# Designing a minibinder for a Streptomyces nucleotidyltransferase domain-containing protein

Target sequence: MKRERATTLLNDMLDRLEKGAWPLDLVDKILVFGSYARGALNPSDVDLVVEHRRDDRLTSEFLHALSYGRDPSASMKRALKGNSSGLQIHFGERKTLEAEGFELTPLWNRGEPIGAARARLAAARARGAPG

Starting binder: MEENVRKFVEEKGRIIISNLKKYLEKNPGEASKYGDRYDELVYLLENNIEKLAELLLKHGVITEEDLEERRRQ

Co-folded model of the target and the binder:
Amino acid sequence: MKRERATTLLNDMLDRLEKGAWPLDLVDKILVFGSYARGALNPSDVDLVVEHRRDDRLTSEFLHALSYGRDPSASMKRALKGNSSGLQIHFGERKTLEAEGFELTPLWNRGEPIGAARARLAAARARGAPG
Amino acid sequence: MEENVRKFVEEKGRIIISNLKKYLEKNPGEASKYGDRYDELVYLLENNIEKLAELLLKHGVITEEDLEERRRQ
């Protein structure tokens, strides 16, 4: 996809995060890595690390999905991605990715306004290297 | 606990444990988040089936209607 499209997907996700409907009210941290984070003009997707809390409702959906052999993280993934497959969501992988040499760029932390994350995206410049 | 209810809870527990193991094998980064859940489910299945039933009821995986239906069989 074009970088402009990838940035649009991220801002759409931030809009949903700002509304804070369950389960997005459980999200504590979002970091970006991969070709988009390195400034690629045509990233194939946007790689995100998402750290979130759990509540009883999320746990119930997790266990219920497992009892039917379904993806137990589907509700959180769907809420983050919306109607697009352009966002690649990673849970619980921060330390592994850092150990493998990936550079993780903070996008948003709970406690800061969403506008800070939008400003980070607006300041993120393309590096002229296709991804 | 009646035998038919026990068998039902055991089967549900085995399905969840099997699918969680497969999930963690495909998603090794999730082990820090869900490894404790896997261990808890295995422990309850092996050592405290009544507590496993309570956990599954709490989370809506099984219902009191499910259990009553099995008691009648």
């Amino acid at each position: 996809m074009k970088r402009e499209r990838a940035t649009t997907l991220l801002n759409d996700m931030l809009d949903r995060l700002e509304k804070g409907a369950w389960p997005l009210d459980l999200v504590d941290k979002i970091l970006v890595f991969g070709s988009y984070a390195r400034g690629a003009l045509n990233p194939s997707d946007v790689d995100l690390v998402v750290e979130h809390r759990r509540d009883d409702r999320l746990t119930s959906e997790f266990l219920h999905a497992l009892s039917y052999g379904r993806d137990p993280s589907a509700s959180m993934k769907r809420a983050l991605k919306g109607n697009s497959s352009g966002l690649q969501i990673h849970f619980g992988e921060r330390k592994t990715l850092e150990a493998e040499g990936f550079e993780l760029t903070p996008l948003w932390n709970r406690g800061e306004p969403i506008g800070a994350a939008r400003a980070r995206l607006a300041a993120a410049r393309a590096r002229g290297a296709p991804g | 606990m009646e035998e038919n209810v026990r068998k039902f809870v055991e089967e549900k527990g085995r399905i969840i444990i099997s699918n969680l193991k497969k999930y963690l094998e495909k998603n090794p980064g999730e082990a820090s988040k869900y490894g404790d859940r896997y261990d808890e489910l295995v422990y309850l299945l092996e050592n405290n089936i009544e507590k496993l039933a309570e956990l599954l009821l709490k989370h809506g995986v099984i219902t009191e209607e499910d259990l009553e239906e099995r008691r009648r069989q």

Everything said here about structure and binding comes from computed predictions, not from measurements.

## E30G, Y34L and K58E

What follows from shrinking two side chains on the binder's second helix and reversing a charge on its third? Predicted affinity is about the same, so the starting design remains the parent, the best design so far. Gly30 gives up contact with the target's Phe91, while Leu34 still meets target Phe62 and also touches Arg54. Binder Lys33 loses its hydrogen bonds, but Tyr23 and Gly29 gain bonds to target Ser73 and Gly92, which may compensate.

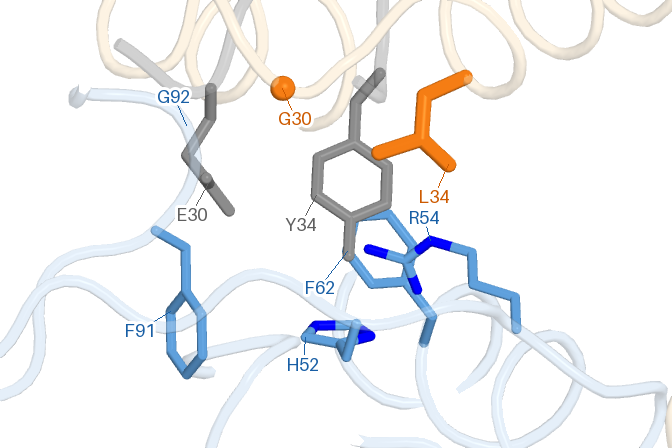
Y34L and E30G near the target's Arg54, Phe62 and Phe91, with old side chains gray, new ones orange and target residues blue. Dashes in these pictures mark polar contacts in a single prediction; the text counts only contacts that most of the models share.

## E30R

How does arginine compare with glutamate at binder position 30? Predicted affinity is higher, and this mutant becomes the parent. Glu30 simply rests against the target's Phe91. Arg30 keeps that contact and adds hydrogen bonds to target His52 and Ser73, probably thanks to its length and its hydrogen-donating tip. Binder Tyr23 also bonds to Ser73, while Lys33 loses a bond to His52.

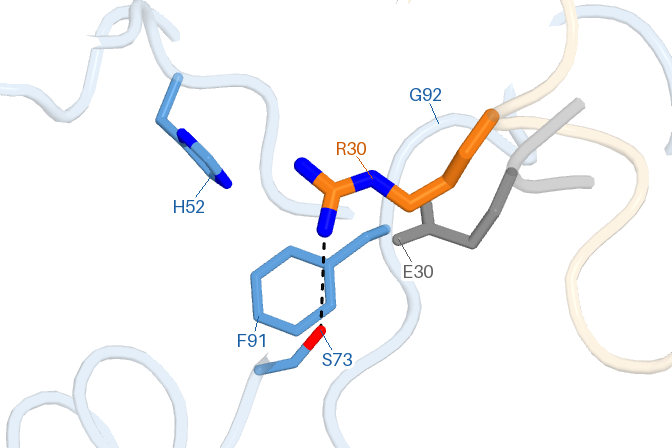
E30R with the target's His52, Ser73 and Phe91.

## I15R, L20F, Y34W and K51R

What do four larger side chains do together? The set is computed to be favorable and is carried forward. Binder Tyr34 contacts the target's Arg54 and Phe62, and the broader Trp34 extends to Leu58 and Thr59 as well. Nearby, binder Asp36 gains a salt bridge with Arg54, although Arg30 lets go of Ser73.

On the first helix, Phe20 meets target Phe62 and Leu66 as leucine does, and Arg15 only grazes the target. Arg51 makes no lasting contact. Tryptophan's wider coverage is a plausible cause, but no swap is isolated.

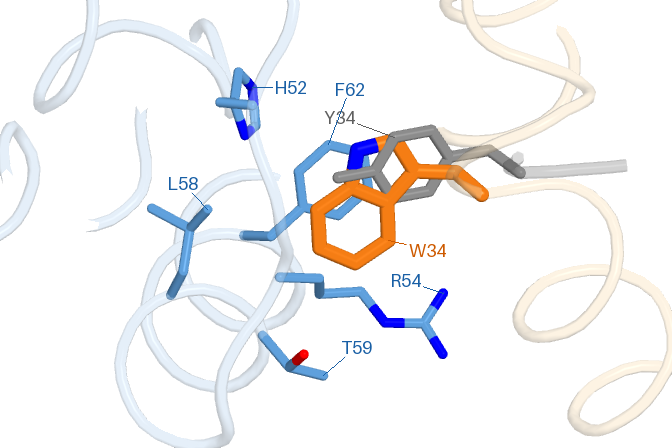
Y34W with the target's Arg54, Leu58, Thr59 and Phe62.

## R30G, W34L and V61G

What happens when binder positions 30, 34 and 61 are all trimmed? Predicted affinity is far lower, and the parent stays. Gly30 loses the target's His52 and Phe91, Leu34 retains only Phe62, and the bonds from binder Lys33 and Asp36 to target Arg54 disappear. In the loop, Gly61 trades contact with target Leu63 for a backbone hydrogen bond to Ser67. The second helix's reduced hold is a likely cause.

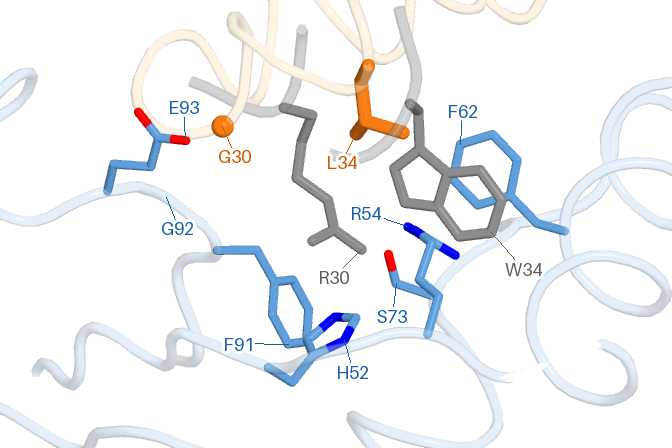
W34L and R30G near the target's His52, Arg54, Phe62 and Phe91.

## K12E, F20Y and K33W

How does the binder respond to two replaced lysines and a hydroxyl on Phe20? This mutant is computed to be strongly unfavorable and is dropped. Trp33 lacks lysine's hydrogen bond to the backbone of target His52, and neighboring Trp34 loses target Leu58. Glu12, like lysine, just brushes target Ser67. Tyr20 keeps the same partners, target Phe62 and Leu66, though a polar hydroxyl may be costly there. These modest contact changes do not fully explain the drop.

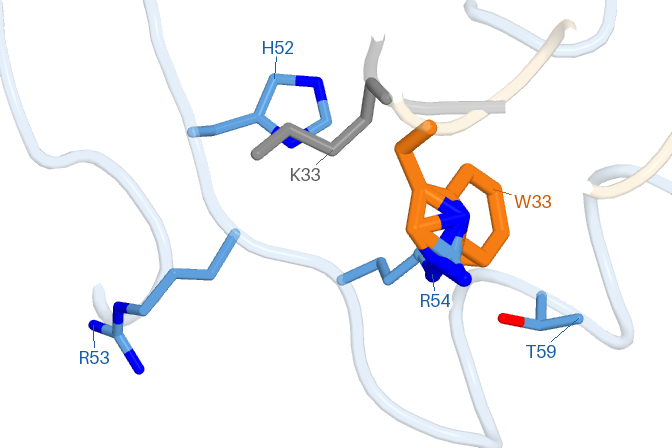
K33W with the target's His52, Arg53 and Arg54.

## R30E, K33E and W34Y

What if the second helix becomes more acidic and carries tyrosine at 34? Predicted affinity is lower, so the parent is unchanged. Binder Glu33 forms a salt bridge with the target's Arg54, but Asp36 loses its own. Glu30 lacks arginine's hydrogen bond to target His52, and Tyr34 falls short of Leu58 and Thr59. The new ion pair seems to replace an old one while other contacts are lost.

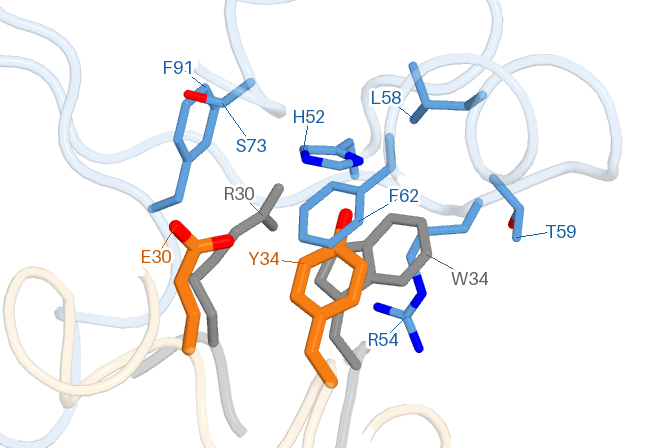
W34Y and R30E near the target's His52, Leu58, Thr59 and Phe91.

## R37F

What does phenylalanine do in place of Arg37 on the second helix? Predicted affinity hardly moves, and the swap is not kept. Arg37 sits near the like charge of the target's Arg54. Phe37 removes that pairing and lies against target Arg54, Thr59 and Leu63. However, binder Lys33 loses its hydrogen bonds and Trp34 loses target Leu58, so gains and losses may cancel.

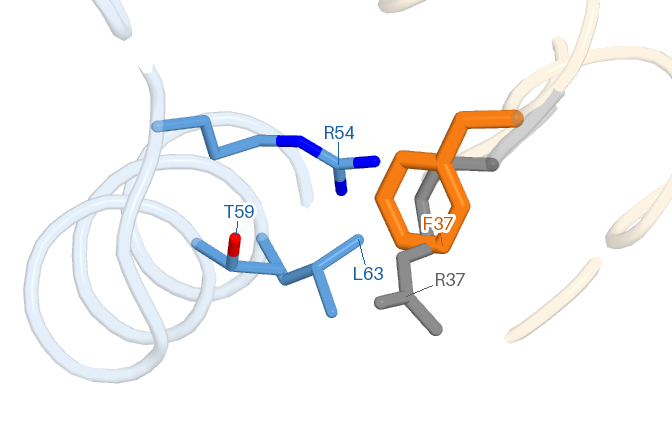
R37F with the target's Arg54, Thr59 and Leu63.

## N19D, S32R and D36N

What comes of changing the charge at three polar binder positions? Predicted affinity is far lower, and the mutant is discarded. It cannot be placed reliably on the target, so its contacts are unknown. In the parent, Asn19 hydrogen-bonds to the backbone of target Leu66, Ser32 bonds to target Glu93, and Asp36 pairs with target Arg54. Aspartate cannot donate a hydrogen bond as asparagine does, and Asn36 has no charge for a salt bridge. Either could contribute.

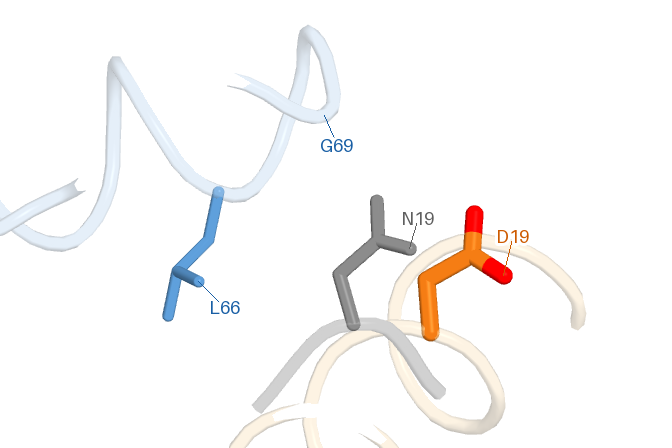
N19D near the target's Leu66 and Gly69, with the mutant laid onto the parent's pose.

## N19G, D36T and K58N

How do small or neutral residues fare at binder positions 19, 36 and 58? They are computed to be unfavorable, and the parent stands. Gly19 has no side chain to bond with the target's Leu66, and Thr36 abandons the salt bridge to Arg54. Asn58 gives up only a faint contact with target Asp56. Binder Phe20 gains target Leu63, apparently too little to offset the missing polar bonds.

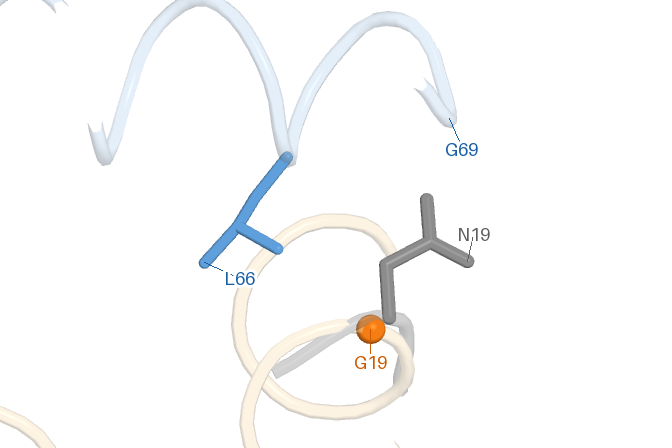
N19G with the target's Leu66 and Gly69.

## G29D, L41E and V61L

What is the effect of two acids on the second helix and a longer loop residue? Predicted affinity falls sharply, and none is kept. No dependable binding arrangement emerges, so only the parent offers clues. There, binder Gly29 skims the target's Gly92, while Leu41 lightly touches target Leu63 and Val61 rests against it. Charge beside that leucine, crowding or a disturbed binder fold could each be responsible.

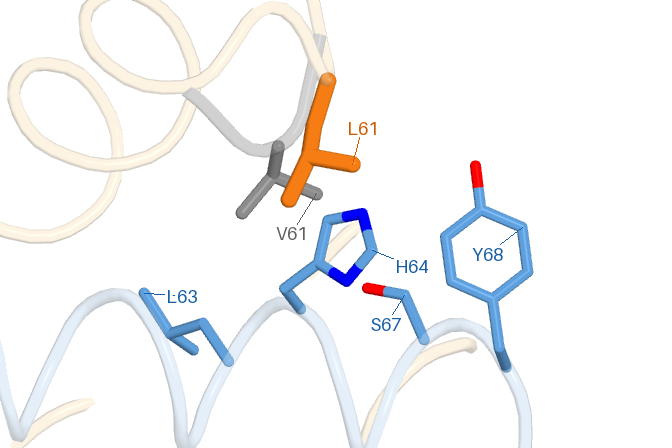
V61L with the target's Leu63, His64, Ser67 and Tyr68.

## I16V, F20S and S32G

What happens with smaller residues at binder positions 16, 20 and 32? The combination is computed to be highly unfavorable and is set aside. Phe20 covers the target's Phe62 and Leu66, whereas Ser20 only grazes Leu66. Val16 retains isoleucine's partners, target Leu66 and Ser67, and Gly32 loses the hydrogen bond to target Glu93. Uncovering the hydrophobic patch is a likely cost, though not separately tested.

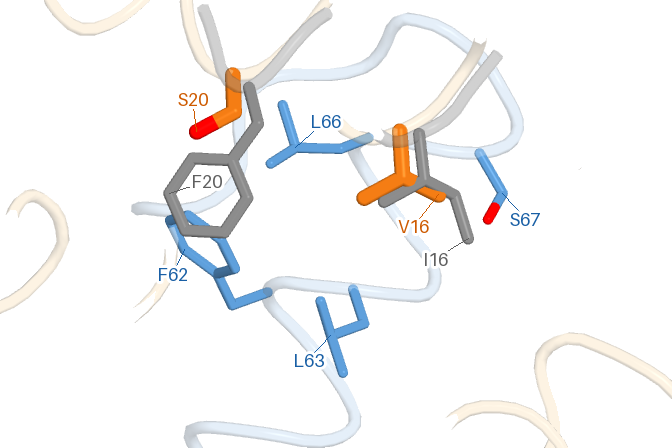
I16V and F20S near the target's Phe62, Leu66 and Ser67.

## R15S, I16T and D36K

What about small hydroxyl residues on the first helix and a charge reversal on the second? Predicted affinity is lower, leaving the parent in place. Binder Ser15, like arginine, makes little contact. The more polar Thr16 keeps the target's Ser67 but loses Leu66. Lys36 cannot pair with the positive target Arg54, and Trp34 slips off target Leu58. These losses presumably outweigh Arg30's restored bond to target Ser73.

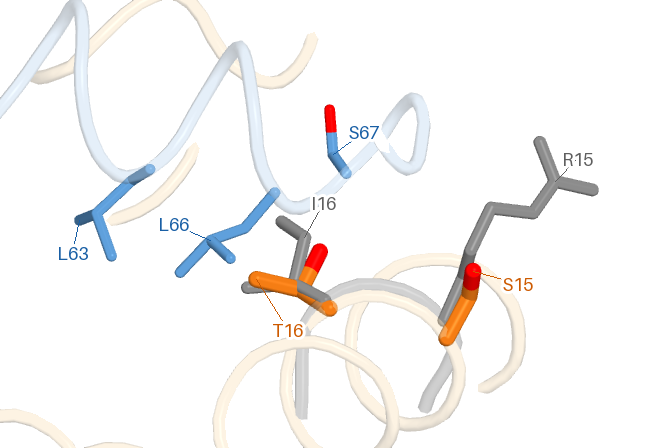
I16T and R15S with the target's Leu63, Leu66 and Ser67.

## Y23H, K33V and I49V

What results from one swap in each binder helix? Predicted affinity rises, making this mutant the new parent. His23 keeps tyrosine's contacts with the target's Phe62 and Pro72 but not its hydrogen bond to Ser73, which binder Arg30 now engages. Val33 trades lysine's bond to target His52 for close contact with His52 and Arg54, and keeps its backbone bond to Arg54. Removing a positive charge beside that arginine may help.

Position 49 stays clear of the target, and binder His59 gains target Asp56. The credit cannot be divided among the swaps.

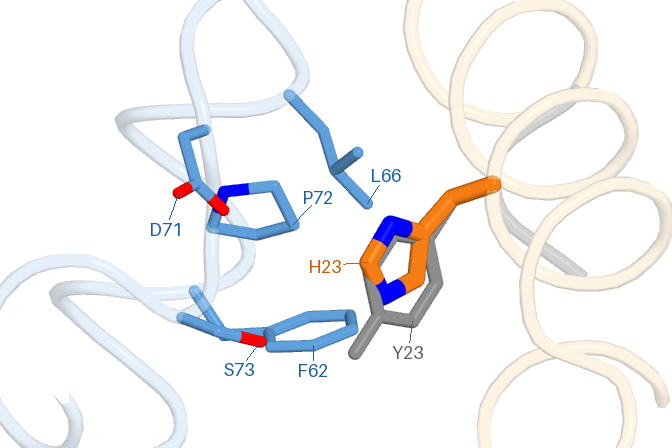
Y23H with the target's Phe62, Pro72 and Ser73.

## R15A, F20H and V33S

How do alanine, histidine and serine serve at binder positions 15, 20 and 33? Predicted affinity is much lower, and the parent is retained. The parent's Arg15 now hydrogen-bonds to the backbone of target Ser67, which alanine's side chain cannot do. His20 still meets target Phe62 and Leu66, but with a more polar ring. Ser33 keeps the backbone bond to target Arg54 without valine's nonpolar contacts, and binder Lys58 and His59 lose target Asp56. The damage may be spread across these sites.

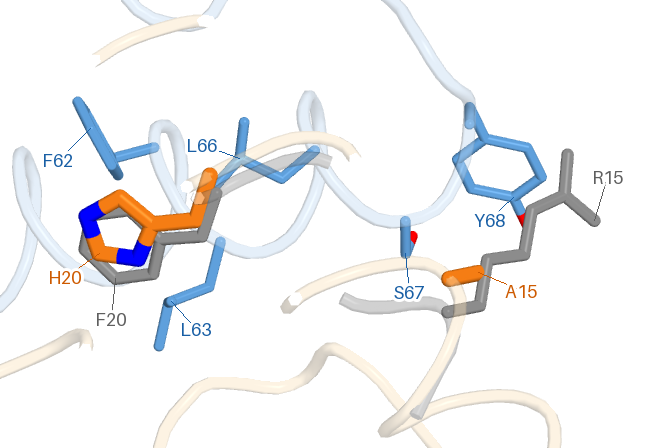
F20H and R15A near the target's Phe62, Leu66 and Ser67.

## H23L, R30M and W34A

What if binder positions 23, 30 and 34 all turn aliphatic? The change is computed to be unfavorable and is not adopted. Leu23 loses the target's Pro72. Met30 still lies against target Phe91 but lacks the hydrogen bonds to His52 and Ser73. Ala34 reaches only target Phe62, and Asp36's salt bridge goes too. Hydrophobicity alone seems a poor substitute for reach and hydrogen bonding.

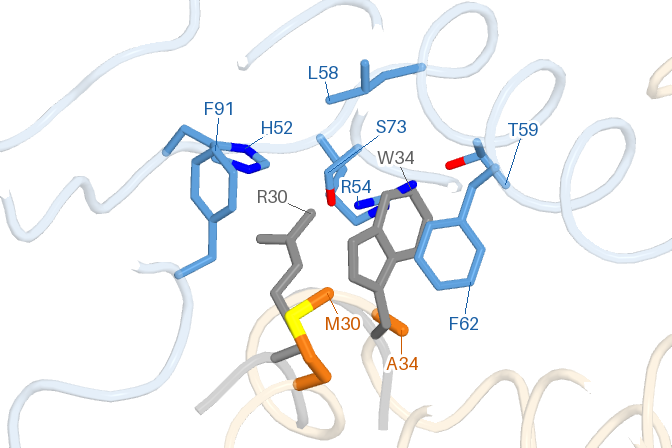
R30M and W34A near the target's His52, Phe62, Ser73 and Phe91.

## K58A

What does alanine do in place of Lys58 on the binder's third helix? Predicted affinity is essentially unchanged, and the parent keeps its lysine. The swap removes a salt bridge with the target's Asp56 and leaves no lasting contact. That pair appears to contribute little, perhaps because water solvates the separated charges about as well.

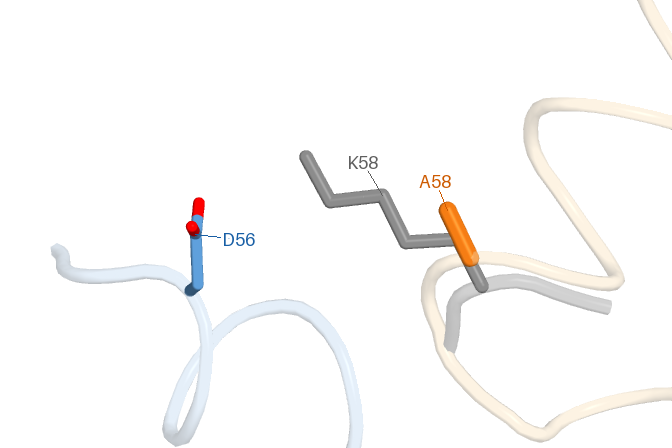
K58A with the target's Asp56.

## K12E, F20L and V33I

How does an acid at binder position 12 combine with two hydrophobic swaps? Predicted affinity drops, so the parent stays. Glu12 gains a hydrogen bond to the target's Ser67, Ile33 adds target Arg53 to valine's partners, and Leu20 still meets target Phe62 and Leu66. The contacts do not explain the result, although leucine may cover that patch less fully than phenylalanine.

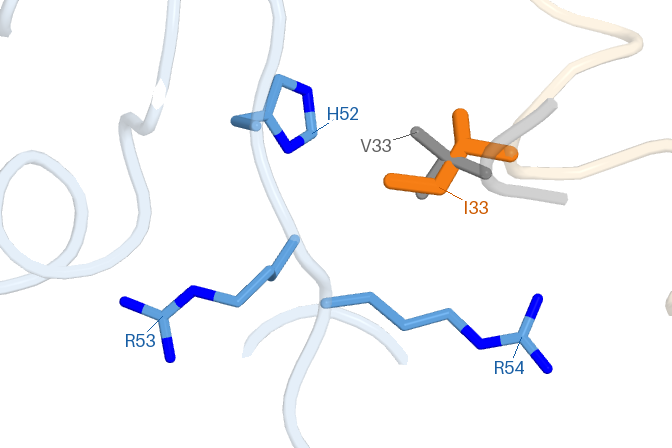
V33I with the target's His52, Arg53 and Arg54.

## R15H, I16V, V33A and K58R

What do three smaller binder residues and an arginine at 58 bring? This mutant is computed to be unfavorable and is not kept. His15 preserves the hydrogen bond to target Ser67, and Arg58 preserves the salt bridge to target Asp56. Val16, however, loses target Leu66, and Ala33 keeps only its backbone bond to target Arg54. Reduced nonpolar contact is the likeliest explanation.

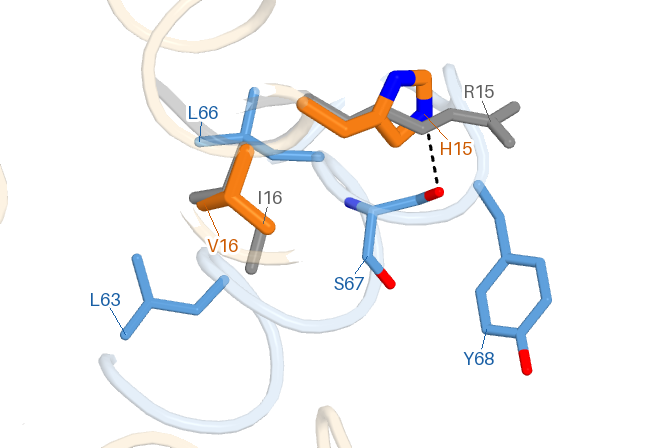
I16V and R15H with the target's Leu66, Ser67 and Tyr68.

## The resulting design

The best design carries I15R, L20F, Y23H, E30R, K33V, Y34W, I49V and K51R. Its predicted affinity is far higher than the starting binder's, and its interface is modelled with confidence.

Final binder: MEENVRKFVEEKGRRIISNFKKHLEKNPGRASVWGDRYDELVYLLENNVERLAELLLKHGVITEEDLEERRRQ

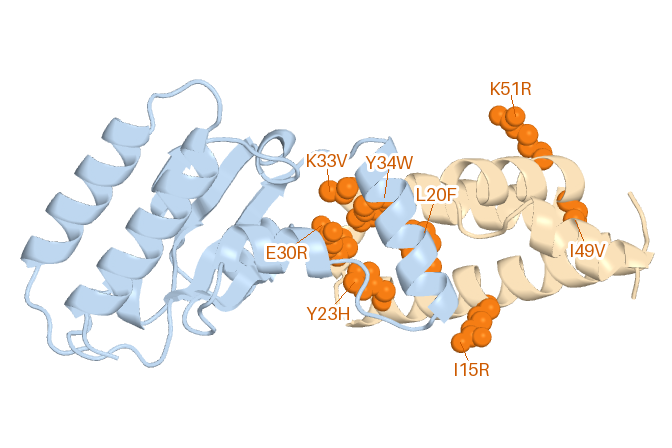
The whole final complex, with the target pale blue, the binder pale orange and side chains that differ from the start as orange spheres.

## What the predictions favor

The predictions favor nonpolar cover for the target's helical face around Phe62, Leu63 and Leu66, supplied by binder Ile16, Phe20 and Val61, with His23 reaching target Pro72. A broad tryptophan at binder position 34 spans target Arg54, Leu58, Thr59 and Phe62, beside a compact valine at 33. Binder His59, never varied, adds contacts around target Ser60.

Around this core, they favor hydrogen-bond donors and a matched charge. Binder Arg30, the only improvement shown by a lone swap, engages target His52, Ser73 and Phe91. Asn19 and Arg15 bond to the target backbone at Leu66 and Ser67, and Asp36 pairs with target Arg54. Binder positions 37 and 58 tolerate the single swaps tried.

Judging from combined swaps, the things to avoid are polar residues at binder position 20, smaller ones at 16 or 34, and losing Arg30, Asn19 or Asp36. An added contact does not by itself ensure higher predicted affinity.